Client: The site on my target, an ABM domain-containing protein from Listeria grayi, features a helix-borne arginine among hydrophobic side chains. My binder is a nanobody, and both chains are numbered sequentially.

Target: MDAVFGLLTNFHTKPEDQEKLAEILLRAAEALEDYQTCLQYQVILNANDREVVSVLEVWTDKGHHEASLENPATVEAINEARSLILSVERQKEFDFIGGKGI

Starting nanobody: QVQLQESGGGLVQPGGSLRLSCAASGFTGDINTMGWFRQAPGKEREFVAASNFYTGRTNYADSVKGRFTISTDNAKNTVYLQMNSLNSGDTAVYYCAAMLLYTPYPGDRGYYDYWGQGTQVTVSS

A model of the two together, with the target as the first chain:
């Protein structure tokens, strides 16, 4: 089984904006429902840090992820999120080589 | 405090070259894209070039393609603009800009979150 592309991104917000940003990102995840090349798009909250929303993405390859950034629904979600985001940290790009849920 | 500092502007003869630099400081996270815009007197600020720090992809306004080259030093959060074959139409204040979030439209100034103070480039015969 070949490795697939993974990405973890941390978005920093004011504490009062965390939930709103998470809702925007969950709508972005719904817009990807028909994308067979997007294997996972998970919105993650850290119970100990009200200033971060994380997204774990898994794609069949990096090229499909990059192409998805031009999807109108994705562009709209990013535009909606711009005023809420204070900084962005791209933690890691990963090769997913197997496991439960793949 | 986030700051963008341009340098390298000046007076040049037609056909000459200049190299602009812009250093970003005060950022606590990643910059997605840095770019250059310019504004001539009485005109609106217009896109010149952009470089995506994540993908390395570059974009240029049609009026500068083949003459201008954008490059980056990601370790220093610095973008450069090499301007060759300058003509009078290139006279403007050049502004450095940065954005945190990806857009397929790096020529739209509305997506840039931070702006420098500008540096004057004058091409005169």
């Amino acid at each position: 089984m070949d490795a697939v592309f993974g990405l973890l991104t941390n978005f920093h917000t004011k504490p009062e904006d965390q939930e709103k940003l998470a809702e925007i990102l969950l709508r972005a995840a719904e817009a990807l429902e028909d994308y067979q090349t997007c294997l996972q798009y998970q919105v993650i909250l850290n119970a100990n840090d009200r200033e971060v929303v994380s997204v774990l993405e898994v794609w069949t390859d990096k090229g499909h992820h990059e192409a998805s950034l031009e999807n109108p629904a994705t562009v709209e979600a990013i535009n909606e999120a711009r005023s809420l985001i204070l900084s962005v940290e791209r933690q890691k790009e990963f090769d997913f080589i197997g496991g439960k849920g793949i | 405090q986030v700051q963008l500092q341009e340098s390298g502007g000046g007076l040049v003869q037609p056909g000459g070259s200049l190299r602009l630099s812009c250093a970003a400081s005060g950022f606590t996270g990643d910059i997605n894209t840095m770019g250059w815009f310019r504004q001539a007197p009485g005109k609106e600020r217009e896109f010149v070039a952009a470089s995506n720090f994540y993908t390395g992809r570059t974009n240029y306004a049609d009026s500068v393609k083949g003459r201008f080259t954008i490059s980056t030093d990601n370790a220093k959060n610095t973008v450069y603009l090499q301007m060759n074959s300058l003509n009078s139409g290139d006279t403007a204040v050049y502004y450095c800009a940065a954005m945190l979030l990806y857009t397929p439209y790096p020529g739209d100034r509305g997506y840039y979150d931070y702006w420098g103070q500008g540096t004057q480039v004058t091409v005169s015969s």

Consultant: That arginine is R82. At the start, the binder's CDR3 loop meets it with L101, Y102 and Y111, while D30 in CDR1 pairs backbone to backbone with the target's strand residue V88. Every structure here, and every gain, loss or tie, is computed rather than measured. Each mutant is compared with the baseline, the best design so far.

Client: Describe how a CDR3 mutant with Y to F at position 102, R to P at 109 and G to S at 110 binds compared with the start.

Consultant: It is predicted to bind more tightly and becomes the baseline. F102 keeps the tyrosine's contact with target L69 and adds E70, though the backbone hydrogen bond to R82 is absent in this model. Positions 109 and 110 make no lasting contact before or after, but could shape the loop, so no single edit gets the credit.

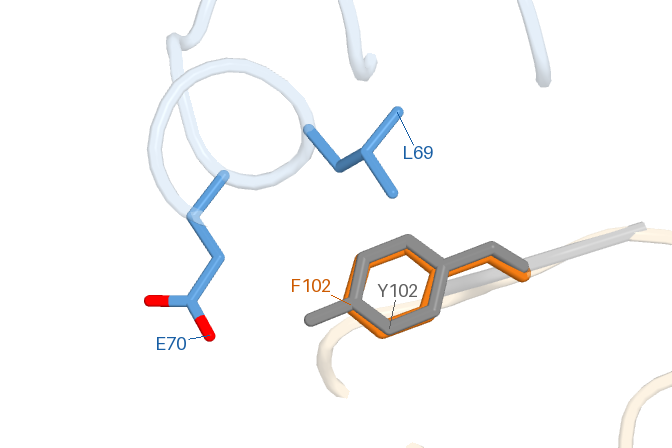
Y to F at binder position 102, with the old side chain gray, the new one orange and target L69 and E70 blue. In every panel, a dashed line is a polar contact in that particular model; the discussion ignores those that don't recur across predictions.

Client: How is binding affected by Y to D at position 111, D to W at 113 and Y to F at 114?

Consultant: Very negatively, in the prediction. No reliable bound arrangement emerges. In the baseline, Y111 rests against target R82, D113 has no regular partner and Y114 grazes target L86. Losing the ring at 111 is a plausible cause, but the edits aren't separated.

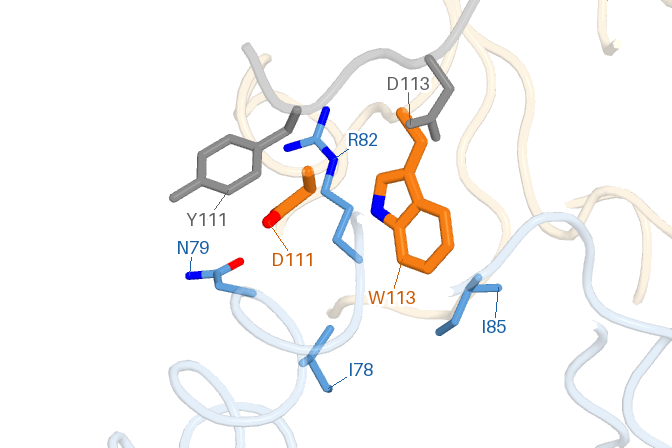
D to W at 113 and Y to D at 111, with target I78, N79, R82 and I85.

Client: I'm curious whether F to V at position 102 holds the target more firmly.

Consultant: No, less firmly, as modelled. Valine still touches target L69 and makes a backbone hydrogen bond to R82, but loses E70. It is probably too short to cover the surface the ring does.

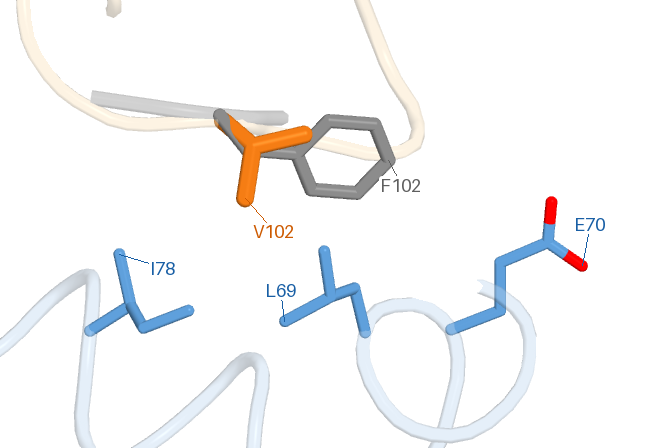
F to V at 102, with target L69, E70 and I78.

Client: Describe binding with T to S at position 28, L to P at 100 and Y to S at 112.

Consultant: It is predicted to be much weaker, with no credible docking. In the baseline, T28 brushes target S87, L100 lightly meets the strand from L86 to V88, and Y112 makes no steady contact. Proline might distort CDR3, though either serine could also contribute.

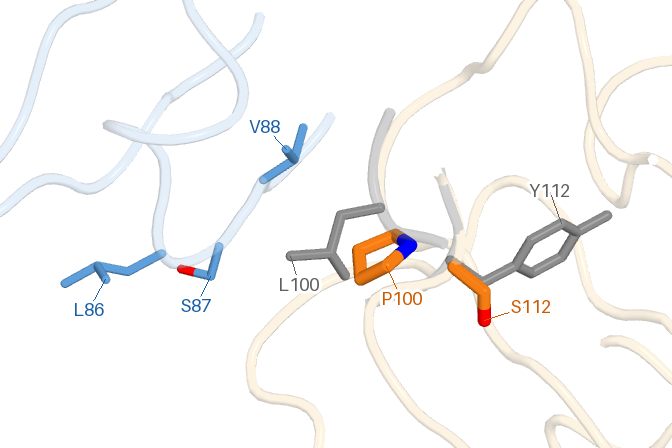
L to P at 100 and Y to S at 112, laid onto the earlier design's pose, with target L86, S87 and V88.

Client: What does Y to W at position 114 do to binding?

Consultant: It improves predicted binding, and the edit is carried forward. The tyrosine only skims target L86, and the tryptophan has no steady target contact at all. However, the binder's L100 now settles against target I85, S87 and V88, so the larger ring may help indirectly by positioning the loop.

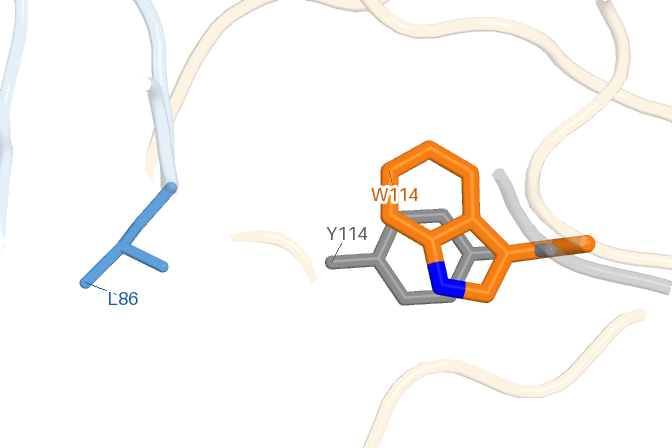
Y to W at 114, with target L86.

Client: Does T to I at position 103 give a firmer hold?

Consultant: No, a looser one is expected. Threonine hardly touches target R82, whereas isoleucine lies against I78 and N79. Elsewhere, the binder's R57 switches its salt bridge from target E70 to E66, and T55 leaves E66. R82 gains bonds to the binder's S110 and D113 but loses its hydrogen bond to L101's backbone. The rearrangement apparently costs more than the new contacts return.

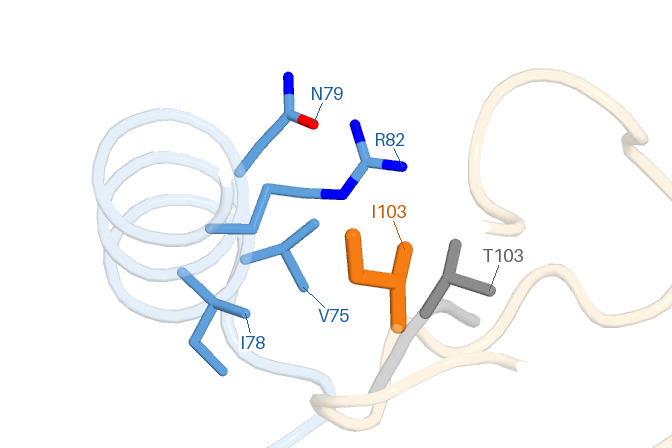
T to I at 103, with target V75, I78, N79 and R82.

Client: How does the mutant with G to R at position 29, in CDR1, compare?

Consultant: It is modelled to bind far more weakly. Glycine just grazes target V88, while arginine lies along S87, V88 and E89, so the added contacts don't explain the loss. Glycine may allow a backbone shape that suits the strand pairing by the binder's neighboring D30.

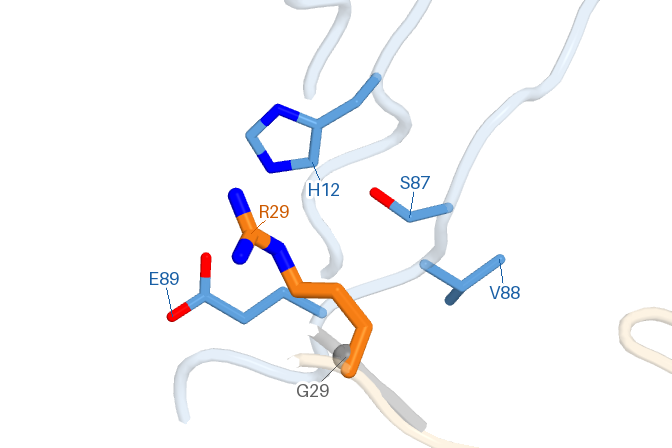
G to R at 29, with target H12, S87, V88 and E89.

Client: How is binding affected by L to I at position 101, F to Y at 102 and P to I at 104?

Consultant: The computed effect is strongly negative. In the current baseline, L101 contacts target I78, R82 and I85, and F102 contacts L69, E70 and I78. Both new residues lose I78, and Y102 also loses E70, although both backbone hydrogen bonds to R82 survive. I104 keeps proline's contact with target V75 and adds E70. Poorer coverage of hydrophobic I78 may matter, but the blame can't be divided.

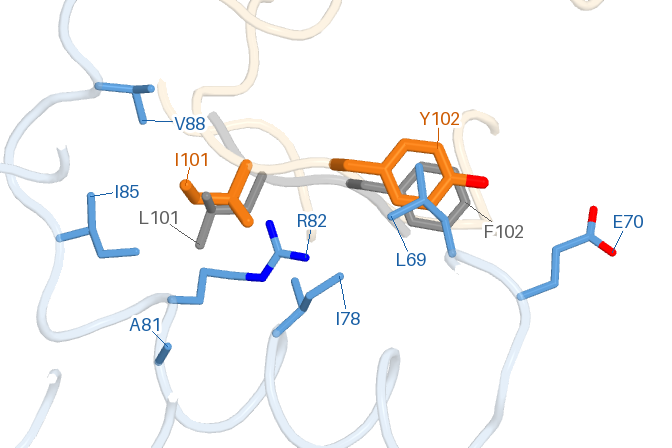
L to I at 101 and F to Y at 102, with target L69, E70, I78, A81, R82, I85 and V88.

Client: I'd like to know whether P to S at position 104 alone tightens the grip.

Consultant: No, the predicted grip is much weaker. Proline sits against target V75, which serine scarcely reaches. A small polar side chain is a poor partner for valine, and the loop probably also misses proline's rigidity.

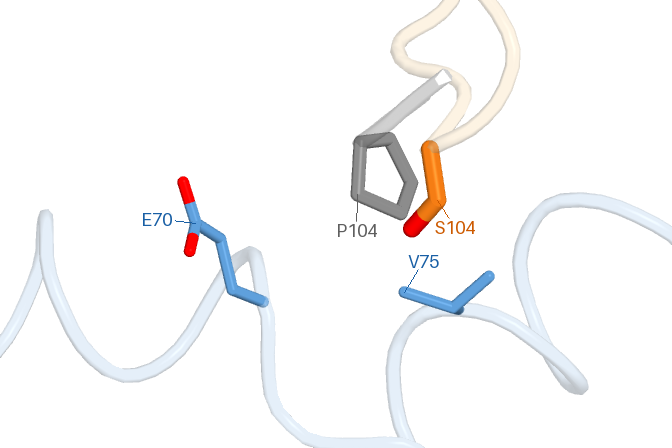
P to S at 104, with target E70 and V75.

Client: Describe the mutant combining L to F at position 100, P to S at 104 and Y to R at 111.

Consultant: It is expected to bind far more weakly, and no dependable complex is found. The replaced residues meet the target at I85, S87 and V88 (L100), V75 (P104) and R82 (Y111). Arginine could repel R82, but the serine is very costly by itself, so this says little about the other two edits.

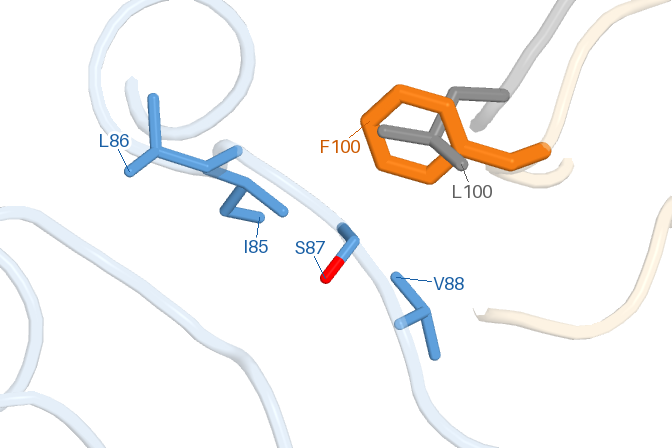
L to F at 100, with target I85, L86, S87 and V88.

Client: What is the effect of F to E at position 102?

Consultant: Negative, by the prediction. Glutamate keeps target L69 and the backbone hydrogen bond to R82 but gives up E70 and I78. A negative charge likely fits poorly between hydrophobic residues and the target's own glutamate.

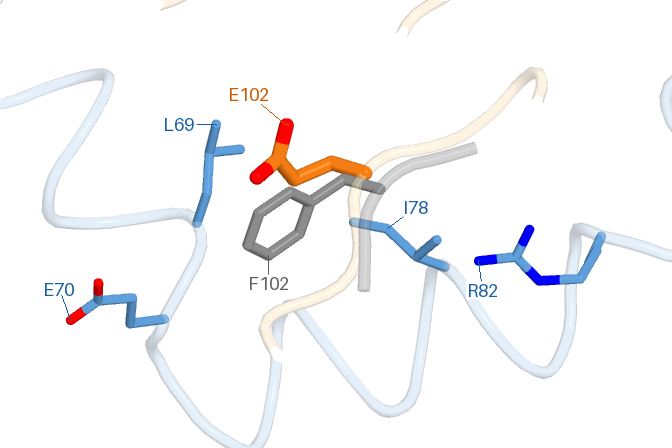
F to E at 102, with target L69, E70, I78 and R82.

Client: Is the target held more firmly with L to D at position 101?

Consultant: No, far less firmly in the model, which offers no trustworthy placement. Leucine nestles among target I78, I85 and R82. Aspartate might seem a partner for the arginine, but it would probably have to bury its charge beside two isoleucines.

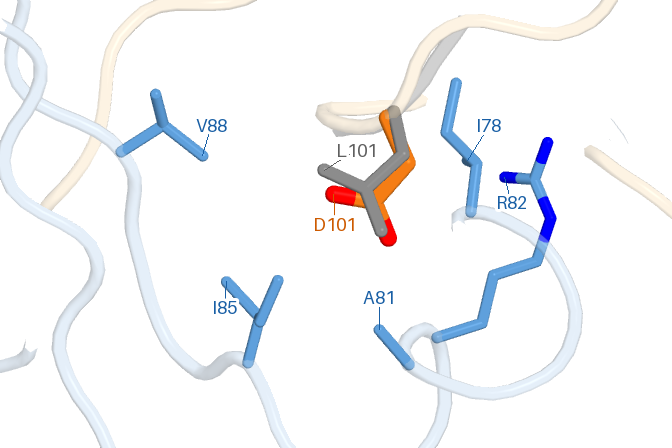
L to D at 101, laid onto the earlier design's pose, with target I78, A81, R82, I85 and V88.

Client: How does Y to N at position 111 compare with the baseline?

Consultant: Predicted binding is much weaker. Tyrosine lies against target R82, while asparagine makes only glancing contact. Aromatic rings pair well with arginine's flat, charged end, and a small amide likely can't replace that surface.

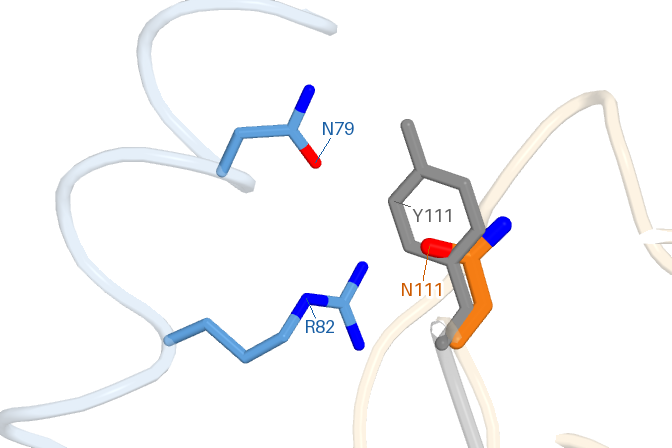
Y to N at 111, with target N79 and R82.

Client: How is binding affected by T to V at position 103?

Consultant: Negatively, as computed. Both residues only brush target R82, so the contacts don't explain it. They are similar in shape, which suggests that threonine's hydroxyl is useful, perhaps toward water or within the loop.

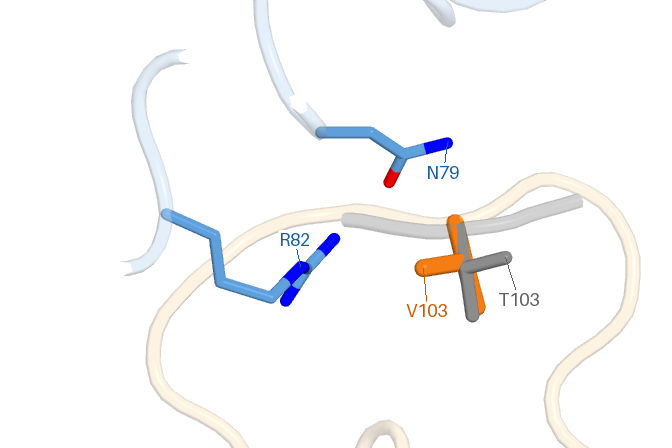
T to V at 103, with target N79 and R82.

Client: I wonder whether T to L at position 55, in CDR2, strengthens the hold.

Consultant: Yes, it is predicted to, and this mutant becomes the baseline. Threonine touches target E66, and leucine keeps that contact while reaching L69. The longer nonpolar side chain plausibly extends the hydrophobic patch where the binder's F102 already sits.

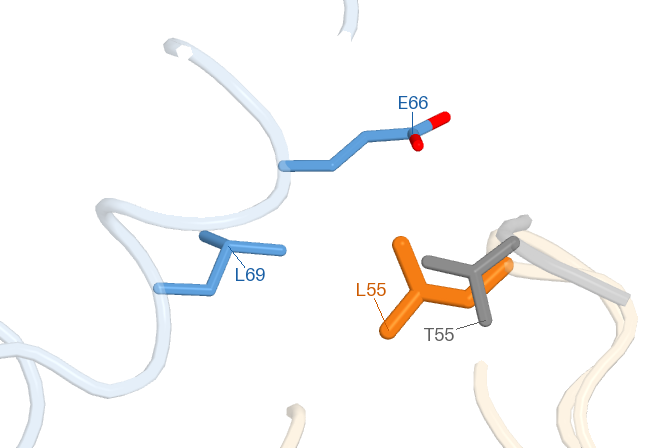
T to L at 55, with target E66 and L69.

Client: Describe binding with F to H at position 102.

Consultant: It is modelled to be about the same, so phenylalanine stays. Histidine keeps target L69 and the backbone bond to R82, loses I78, and hydrogen-bonds to E70 instead of simply leaning on it. That polar bond may offset the lost hydrophobic contact.

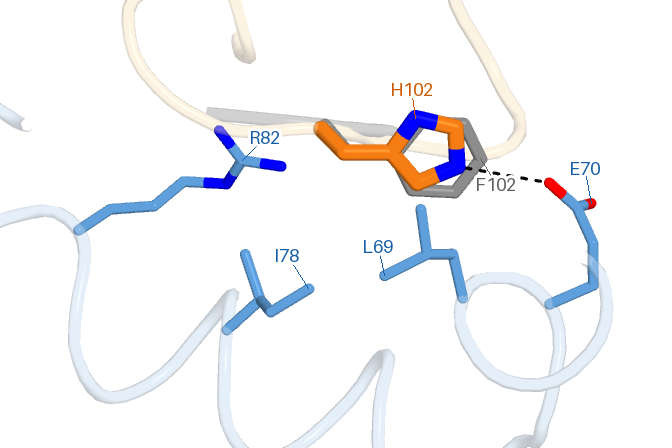
F to H at 102, with target L69, E70, I78 and R82.

Client: How does T to Y at position 103 affect binding?

Consultant: Hardly at all in the prediction, and threonine is kept. Where threonine grazes target R82, tyrosine lies against V75 and N79, but the binder's F102 loses I78. The gain and loss may cancel.

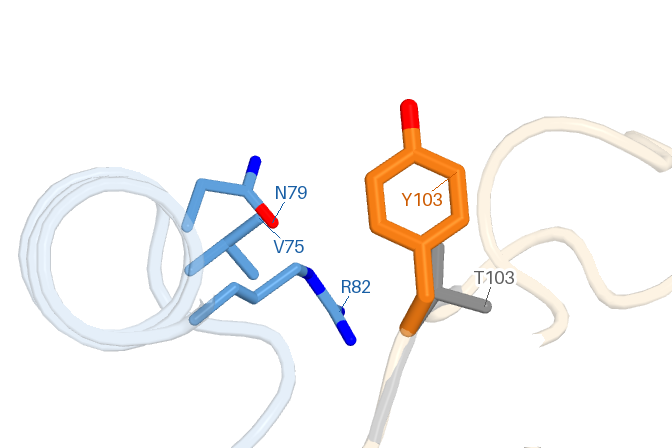
T to Y at 103, with target V75, N79 and R82.

Client: Which design is best overall?

Consultant: The one carrying L55, F102, P109, S110 and W114. It is predicted to bind far better than the start, with moderate confidence in the modelled interface.

Its sequence: QVQLQESGGGLVQPGGSLRLSCAASGFTGDINTMGWFRQAPGKEREFVAASNFYLGRTNYADSVKGRFTISTDNAKNTVYLQMNSLNSGDTAVYYCAAMLLFTPYPGDPSYYDWWGQGTQVTVSS

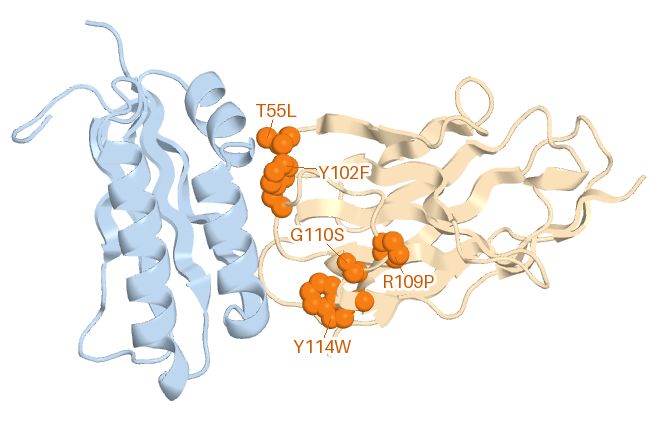
The whole final complex, with the target pale blue, the binder pale orange and side chains that differ from the start as orange spheres.

Client: So what does this target want from a binder?

Consultant: The predictions favor a largely hydrophobic CDR3 gathered around target R82, which hydrogen-bonds to the backbone of binder positions 101 and 102. They favor leucine at 101 against target I78 and I85, phenylalanine or histidine at 102 by L69 and E70, proline at 104 on V75, and tyrosine at 111 on R82. Tryptophan at 114 seems to help L100 meet the target's strand.

In CDR2, they favor leucine at 55 over target E66 and L69. The final model also has the binder's Y54 on target H65, L69 and R90, R57 paired with E70, and D30 bonded to the backbone of V88 and R90, though no mutant tests those three binder positions.

They disfavor acidic residues at 101 or 102, valine at 102, valine or isoleucine at 103, small polar replacements at 104 or 111, and arginine in place of G29. Extra contacts alone don't ensure better predicted binding, especially when they displace existing ones.